# Mutating a nanobody against a clostridial DUF1292 domain-containing protein

Target sequence: MRQAEKTDEQIIRTEMCDAEGYRYTYDLLTRESRATASYRLPLYSVRVTLVTPEGKETTAELSDVFADPGRAILFFDHIRENLATPIDLPYIFEDEFHS

Starting nanobody: DVQLVESGGGLVQAGGSLRVSCAASGRTDSIGTMGWFRQAPGKEREFVAAILWIIGITYYADSVKGRFTISRDSAKNTVYLQMNSLKPEDTAVYYCAADTIIRVGRYWRAELFDYWGQGTQVTVSS

This is the structural model for those sequences.
């Protein structure tokens, strides 16, 4: 039921955690993009899916934010370790990326 | 399914203002993100603005930042794009789009959105 093929994205890492009847799924995704005139560079996204005890599913994705895989993995680990929810993700983006 | 219907397009002189609307119907409780894209003749559809449906956070393309405002009327399930200080290069068909997830990013692409309206023409004369 994971939605990776909606675009040219590929899931490269998935972690799942169950806590208090909630199911958390964290995905790290990649796709190719042109970052400069001569280069195609991978871009990385993170996705959070939360399923409530009642079965309601909510998904958020921070799309194409990282060019560096090391930074993408650190961010992925950070949101997973803190059980970030889909609602949290936009606020985390604003705090960390200042756009 | 979600259905989207745009309205409010028209002809306006450069420097003027126009407001376009997008009424959502159907399974509107499944909407995570709403956005506006535009397409000029011979060009690809380009991102204009997005709003996170429940949260209300907004995002804008650099070319429209400070001139355009996206907003939502939750009681009417309607999204608005207020366009001020219009330029001839703003001439395009404006499309409303919806995505079922909460999407945040720097590179907004049309392929990410599941539902689309029919479009409304905005023409800015010099």
């Amino acid at each position: 039921m994971r939605q990776a093929e909606k675009t040219d994205e590929q899931i490269i890492r998935t972690e799942m955690c169950d806590a208090e009847g909630y199911r958390y799924t964290y995905d790290l995704l990649t796709r190719e993009s042109r970052a400069t005139a001569s280069y195609r560079l991978p871009l990385y996204s993170v996705r959070v899916t939360l399923v409530t005890p009642e079965g309601k599913e909510t998904t958020a994705e921070l799309s194409d934010v990282f060019a560096d895989p090391g930074r993408a993995i650190l961010f992925f680990d950070h949101i997973r370790e803190n059980l970030a929810t889909p609602i949290d993700l936009p606020y985390i983006f604003e705090d960390e990326f200042h756009s | 399914d979600v259905q989207l219907v745009e309205s409010g397009g028209g002809l306006v002189q450069a420097g003027g203002s126009l407001r376009v609307s997008c009424a959502a119907s159907g399974r509107t409780d499944s909407i995570g993100t709403m956005g506006w894209f535009r397409q000029a003749p011979g060009k690809e559809r380009e991102f204009v603005a997005a709003i996170l449906w429940i949260i209300g956070i907004t995002y804008y393309a650099d070319s429209v930042k400070g001139r355009f405002t996206i907003s939502r009327d939750s009681a009417k399930n309607t999204v608005y794009l207020q366009m001020n200080s219009l330029k001839p290069e703003d001439t395009a068909v404006y499309y409303c789009a919806a995505d079922t997830i909460i999407r945040v990013g720097r590179y907004w692409r049309a392929e990410l959105f599941d539902y689309w309206g029919q479009g409304t023409q905005v023409t800015v004369s010099s």

The target site combined a strand, Thr58 to Ser63, with a helical surface including Ile87, Pro90, Tyr91 and Phe93. The binder's CDR3 loop paired with the strand through backbone hydrogen bonds, while CDR2 lay against the helical surface. Numbering is sequential along each chain.

All structures and effects described here came from computed assessments of the interface rather than from measurement. Each variant was built on, and compared with, the best design so far, called the working design.

## 1. Ile101→Leu and Arg103→Ser

With Ile101→Leu and Arg103→Ser in CDR3, predicted affinity fell. Leucine still touched target Thr59, but serine lost arginine's salt bridge to target Glu61 and hydrogen bond to Ser63, a plausible cost, although the mutations were not separated here.

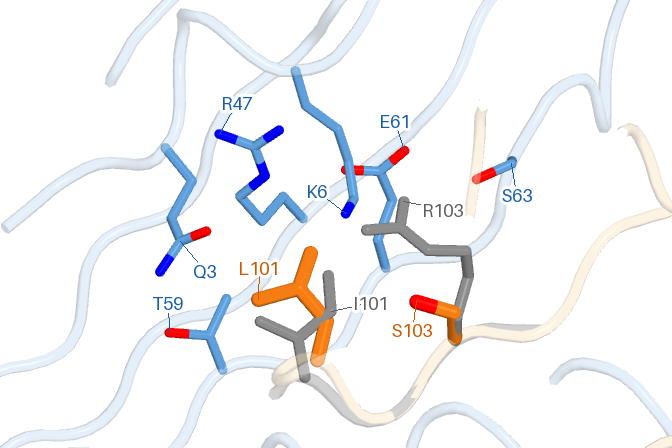
Ile101→Leu and Arg103→Ser near target Thr59, Glu61 and Ser63, with old side chains gray, new ones orange and target residues blue. These views use one predicted model apiece and draw its polar contacts as dashes; the text follows the consensus of the predictions, so the two can differ.

## 2. Tyr59→Asn

In modelled binding, the Tyr59→Asn variant was essentially unchanged. This CDR2 tyrosine had only grazed target Pro90, Phe93 and Glu94, so little seemed lost when asparagine made no lasting contact.

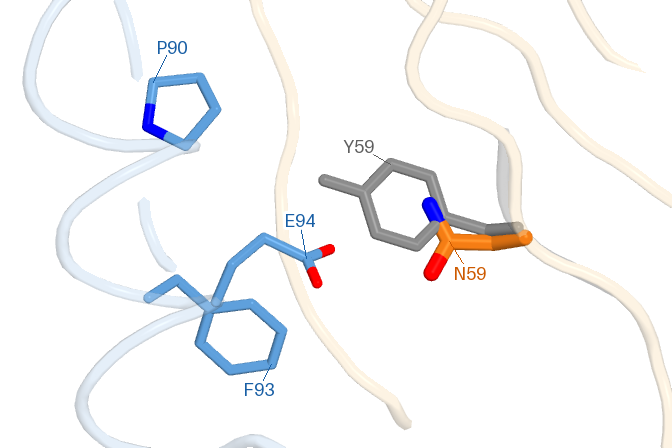
Tyr59→Asn near target Pro90, Phe93 and Glu94.

## 3. Ile101→Met

Within CDR3, Ile101→Met did not appreciably alter predicted affinity. The longer methionine stayed against target Thr59 and also reached Arg47, without evident benefit.

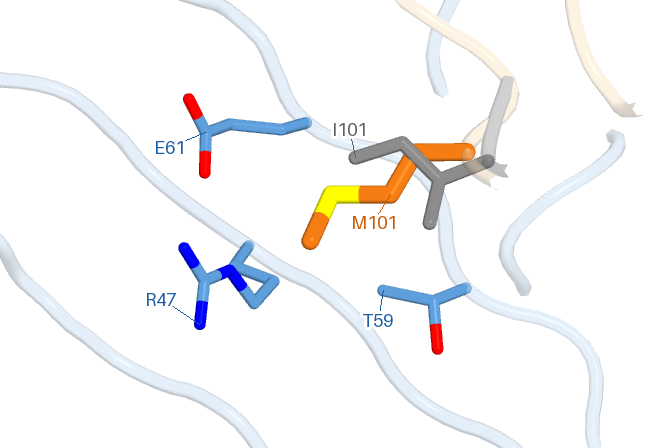
Ile101→Met near target Arg47 and Thr59.

## 4. Ile102→Phe and Arg103→Lys

The binder bearing Ile102→Phe and Arg103→Lys was predicted to fall far short of the working design. Phenylalanine preserved the backbone bonds to target Thr59 and Glu61 and added contact with Thr58. Lysine, although still positive, only brushed target Glu61 and Ser63, suggesting that charge alone could not replace arginine.

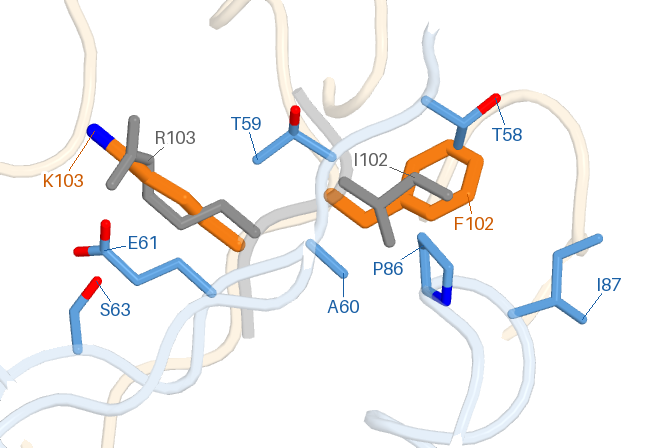
Ile102→Phe and Arg103→Lys near target Thr58, Glu61 and Ser63.

## 5. Ile102→Tyr

With Ile102→Tyr, computed affinity dropped. The ring retained strand pairing and touched target Thr58 and Ala60, but binder Asp99 and Leu112 lost their bonds to target Lys6. The added bulk may have shifted the loop.

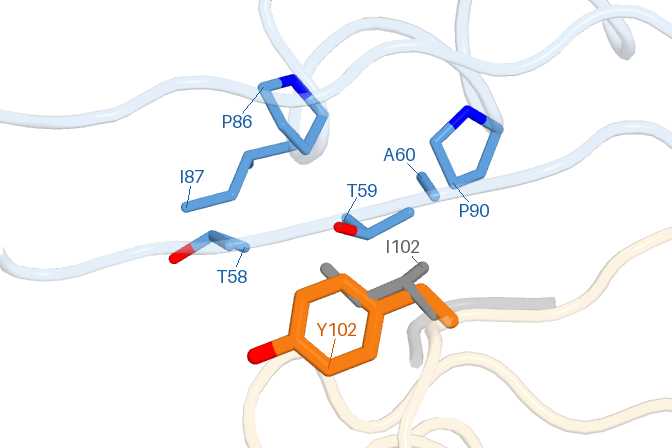
Ile102→Tyr near target Thr58 and Ala60.

## 6. Ile55→Gln

In predicted binding, the Ile55→Gln variant was improved. This CDR2 isoleucine had rested on target Ile87 and Tyr91; glutamine lay against Pro90 and Tyr91 and hydrogen-bonded to the Ile87 backbone. Binder Ile102 also gained contact with target Ile87 and Pro90, and binder Arg106 formed a backbone bond with target Ser63. The amide probably supplied a polar anchor that a hydrocarbon could not. This variant became the working design.

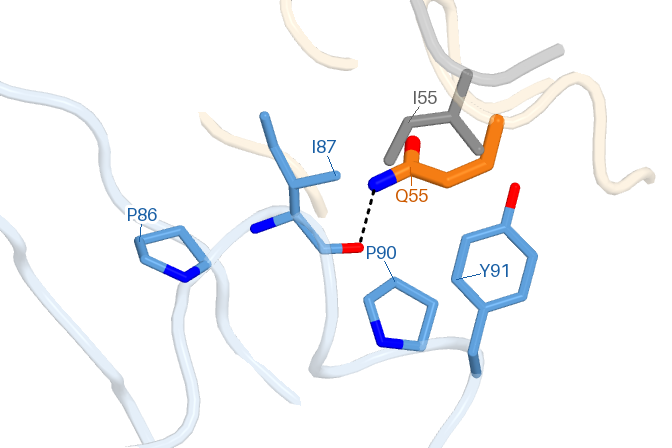
Ile55→Gln near target Ile87, Pro90 and Tyr91.

## 7. Asp99→Lys

Within CDR3, Asp99→Lys greatly decreased expected affinity. Aspartate had formed a salt bridge with target Lys6, so reversing the charge presumably turned attraction into repulsion. The variant could not be placed reliably, leaving its contacts unknown.

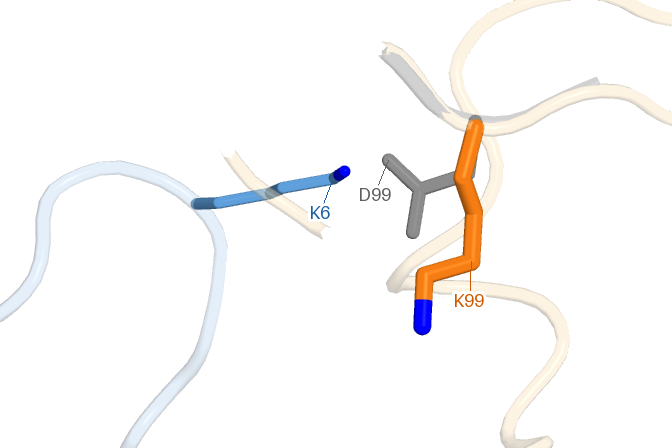
Asp99→Lys laid onto the earlier design's pose, near target Lys6.

## 8. Val104→Asn and Arg106→Tyr

The binder bearing Val104→Asn and Arg106→Tyr badly underperformed the working design in prediction, and its pose was uncertain. Valine had nestled against target Leu62, Pro90 and Phe93, a hydrophobic patch likely to disfavor asparagine. Replacing arginine, which had bonded to the target's Val65 backbone, may also have contributed.

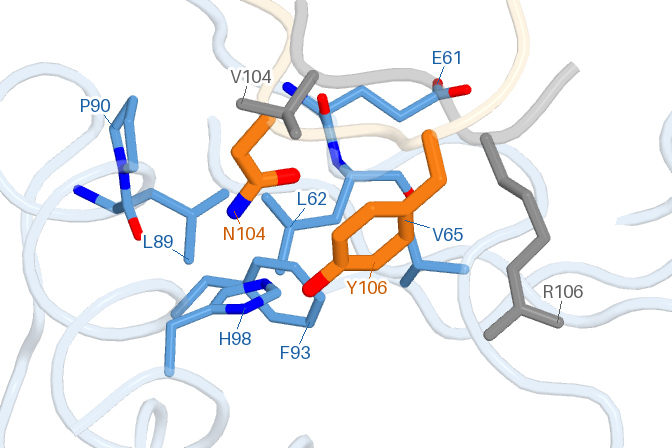
Val104→Asn and Arg106→Tyr laid onto the earlier pose, near target Leu62, Val65 and Phe93.

## 9. Leu52→Ile and Ile102→Ala

With Leu52→Ile in CDR2 and Ile102→Ala in CDR3, predicted affinity fell sharply. Ile52 scarcely reached target Pro90, where leucine had rested. Alanine kept the strand pairing but lost target Ile87 and Pro90. Both mutations thinned the packing over the helical surface, a likely cause.

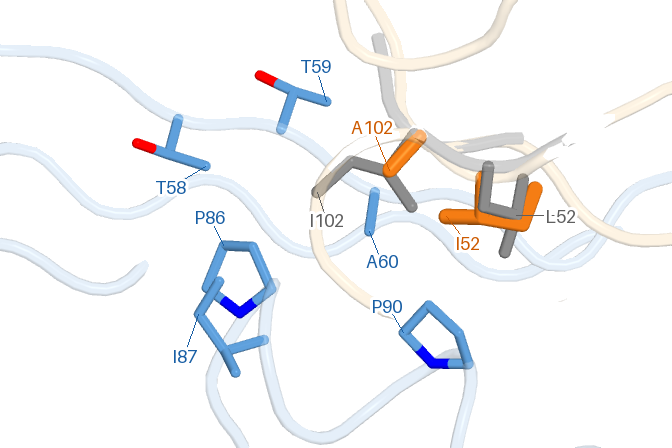
Leu52→Ile and Ile102→Ala near target Ala60, Ile87 and Pro90.

## 10. Leu52→Met and Gly105→Leu

In modelled binding, the variant combining Leu52→Met and Gly105→Leu was severely impaired. Methionine lost the contact with target Pro90. In CDR3, Leu105 settled against target Ser63, while binder Arg103 stopped packing there. Either mutation could have been responsible.

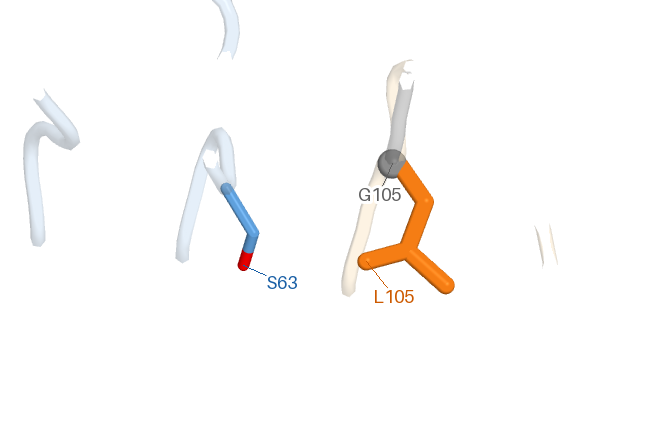
Gly105→Leu near target Ser63.

## 11. Gly105→Tyr

The Gly105→Tyr mutation decreased predicted affinity. Tyrosine leaned on target Ser63, which glycine had hardly touched, but neighboring binder Val104 lost target Pro90 and Phe93. Accommodating the ring apparently cost more valuable hydrophobic packing.

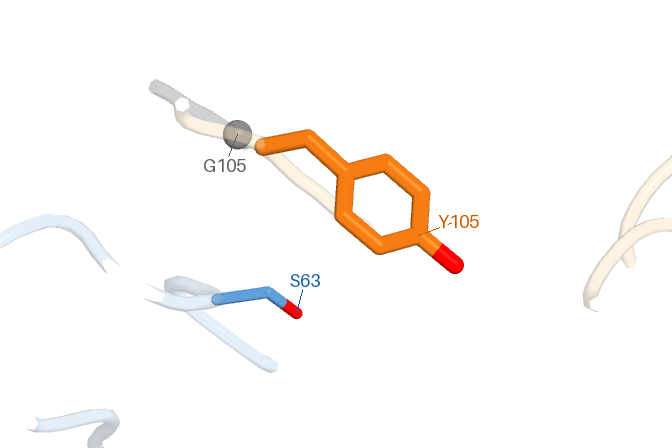
Gly105→Tyr near target Ser63.

## 12. Gln55→Trp and Leu112→Glu

The binder bearing Gln55→Trp and Leu112→Glu was computed to perform far below the working design. Tryptophan touched target Ile87 and Tyr91 but forfeited glutamine's hydrogen bond. In CDR3, Glu112 exchanged a backbone bond to target Lys6 for a salt bridge with Arg31, while approaching the target's acidic Glu9 and Glu61. Lost bonds and repulsion may both have mattered.

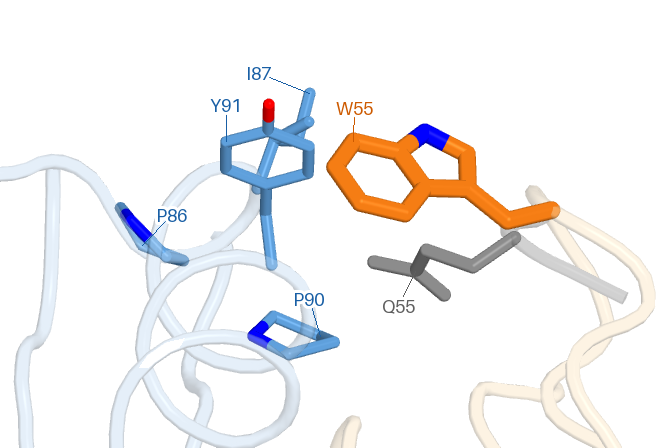
Gln55→Trp near target Ile87 and Tyr91.

## 13. Val104→Ile and Gly105→Thr

With Val104→Ile and Gly105→Thr, predicted affinity rose. Isoleucine kept valine's backbone bonds to target Glu61 and Ser63, and its extra carbon perhaps filled the patch at Leu62, Pro90 and Phe93 more snugly. Threonine lay against target Ser63 and hydrogen-bonded to its backbone. Neither mutation could be credited alone, and both joined Gln55 in the working design.

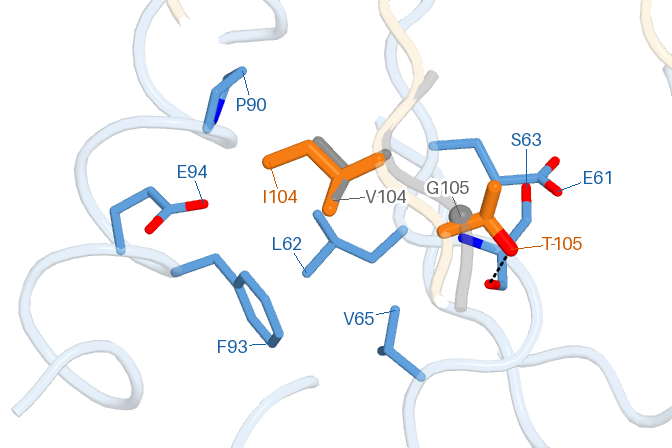
Val104→Ile and Gly105→Thr near target Leu62, Ser63, Pro90 and Phe93.

## 14. Ile57→Arg and Ile104→Phe

In computed binding, the variant with Ile57→Arg and Ile104→Phe was impaired. The CDR2 arginine retained target Tyr91 and added a salt bridge to Glu94. Phenylalanine gained target Val65 but lost Pro90, which binder Gln55 and Ile102 also released, suggesting that the ring was too large.

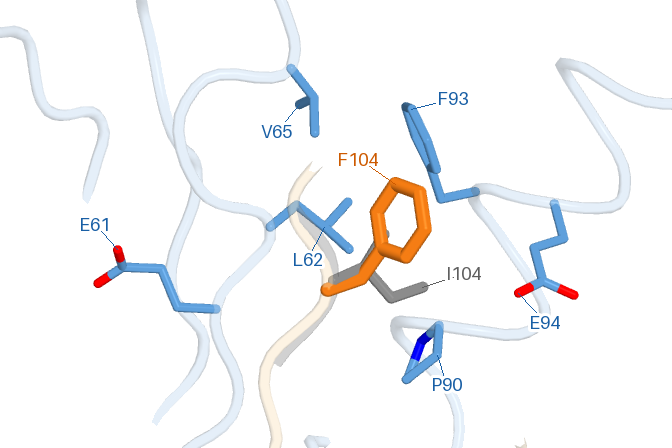
Ile104→Phe near target Leu62, Val65, Pro90 and Phe93.

## 15. Ile102→Pro and Asp114→Glu

Within CDR3, Ile102→Pro and Asp114→Glu together greatly reduced predicted affinity, and no dependable pose emerged. Proline lacks the backbone NH needed for isoleucine's pairing with the target strand, a likely explanation. Lengthening Asp114 could also have disturbed its salt bridge with target Lys6.

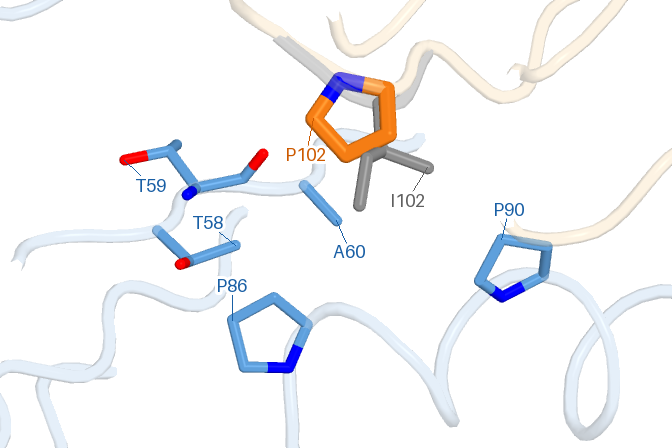
Ile102→Pro laid onto the earlier pose, near target Thr59 and Ala60.

## 16. Arg103→Ser

The binder bearing Arg103→Ser was predicted to underperform the working design. Serine lost the salt bridge to target Glu61 and the hydrogen bond and packing with Ser63. Unlike variant 1, this isolated the mutation, supporting a role for arginine's long, charged side chain.

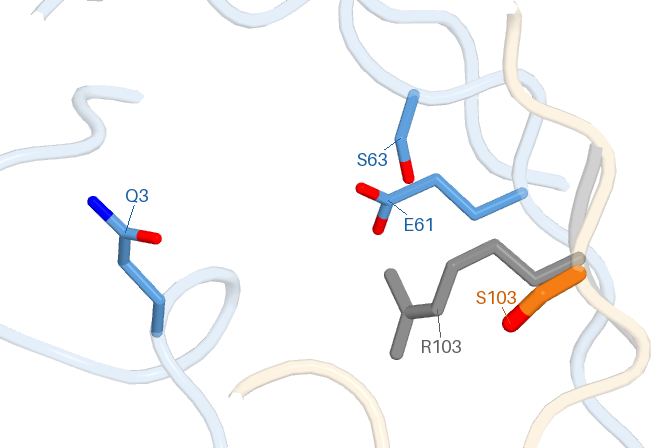
Arg103→Ser near target Glu61 and Ser63.

## 17. Tyr59→Arg and Tyr107→Asn

With Tyr59→Arg and Tyr107→Asn, expected affinity stayed about where it was. Arginine replaced a hydrogen bond to target Glu94 with a salt bridge, while the CDR3 asparagine gave up contact with target Leu43 and Asp64. The effects may have been small or may have cancelled.

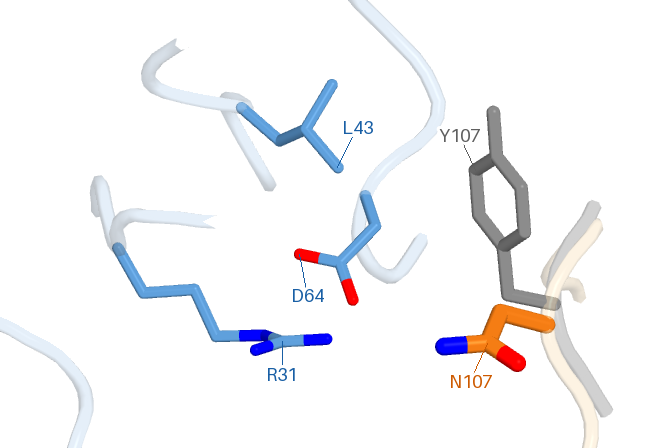
Tyr107→Asn near target Arg31, Leu43 and Asp64.

## 18. Tyr59→Asn

In predicted binding, the Tyr59→Asn variant was again essentially unchanged. This time it removed a hydrogen bond to target Glu94, which was apparently dispensable or offset by binder Ile57 gaining contact there.

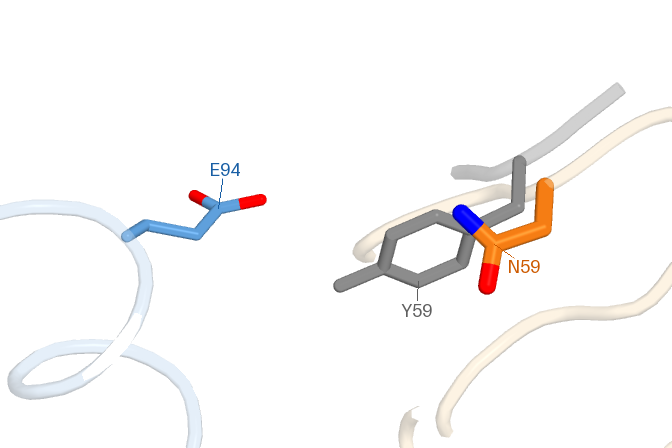
Tyr59→Asn near target Glu94.

## What the target wanted from a binder

The best design carried Ile55→Gln, Val104→Ile and Gly105→Thr. Its interface was confidently modelled, and it was predicted to bind far better than the starting nanobody.

Final sequence: DVQLVESGGGLVQAGGSLRVSCAASGRTDSIGTMGWFRQAPGKEREFVAAILWIQGITYYADSVKGRFTISRDSAKNTVYLQMNSLKPEDTAVYYCAADTIIRITRYWRAELFDYWGQGTQVTVSS

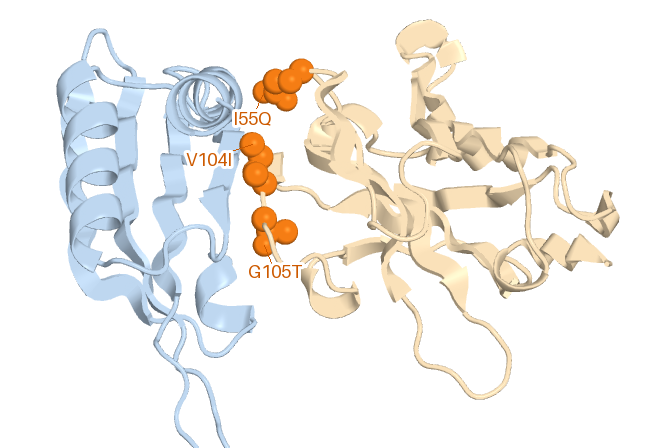
The final complex, with the target pale blue, the binder pale orange and mutated side chains as orange spheres.

The predictions favored a CDR3 paired with the target strand through binder positions 102 and 104, each carrying isoleucine to reach target Pro90. Alongside them, they favored arginine at 103 for target Glu61 and, in combination with Ile104, a small hydrogen-bonding threonine at 105. In CDR2, they favored glutamine at 55 to bond with the target's Ile87 backbone, and probably leucine at 52. Binder positions 59 and 101 tolerated some change.

The predictions disfavored lysine at binder position 99, serine at 103, and tyrosine at 102 or 105. Paired mutations also cautioned against proline or alanine at 102, polar or aromatic residues at 104, and an acid at 112. Added contacts seldom helped when packing around target Pro90 was lost.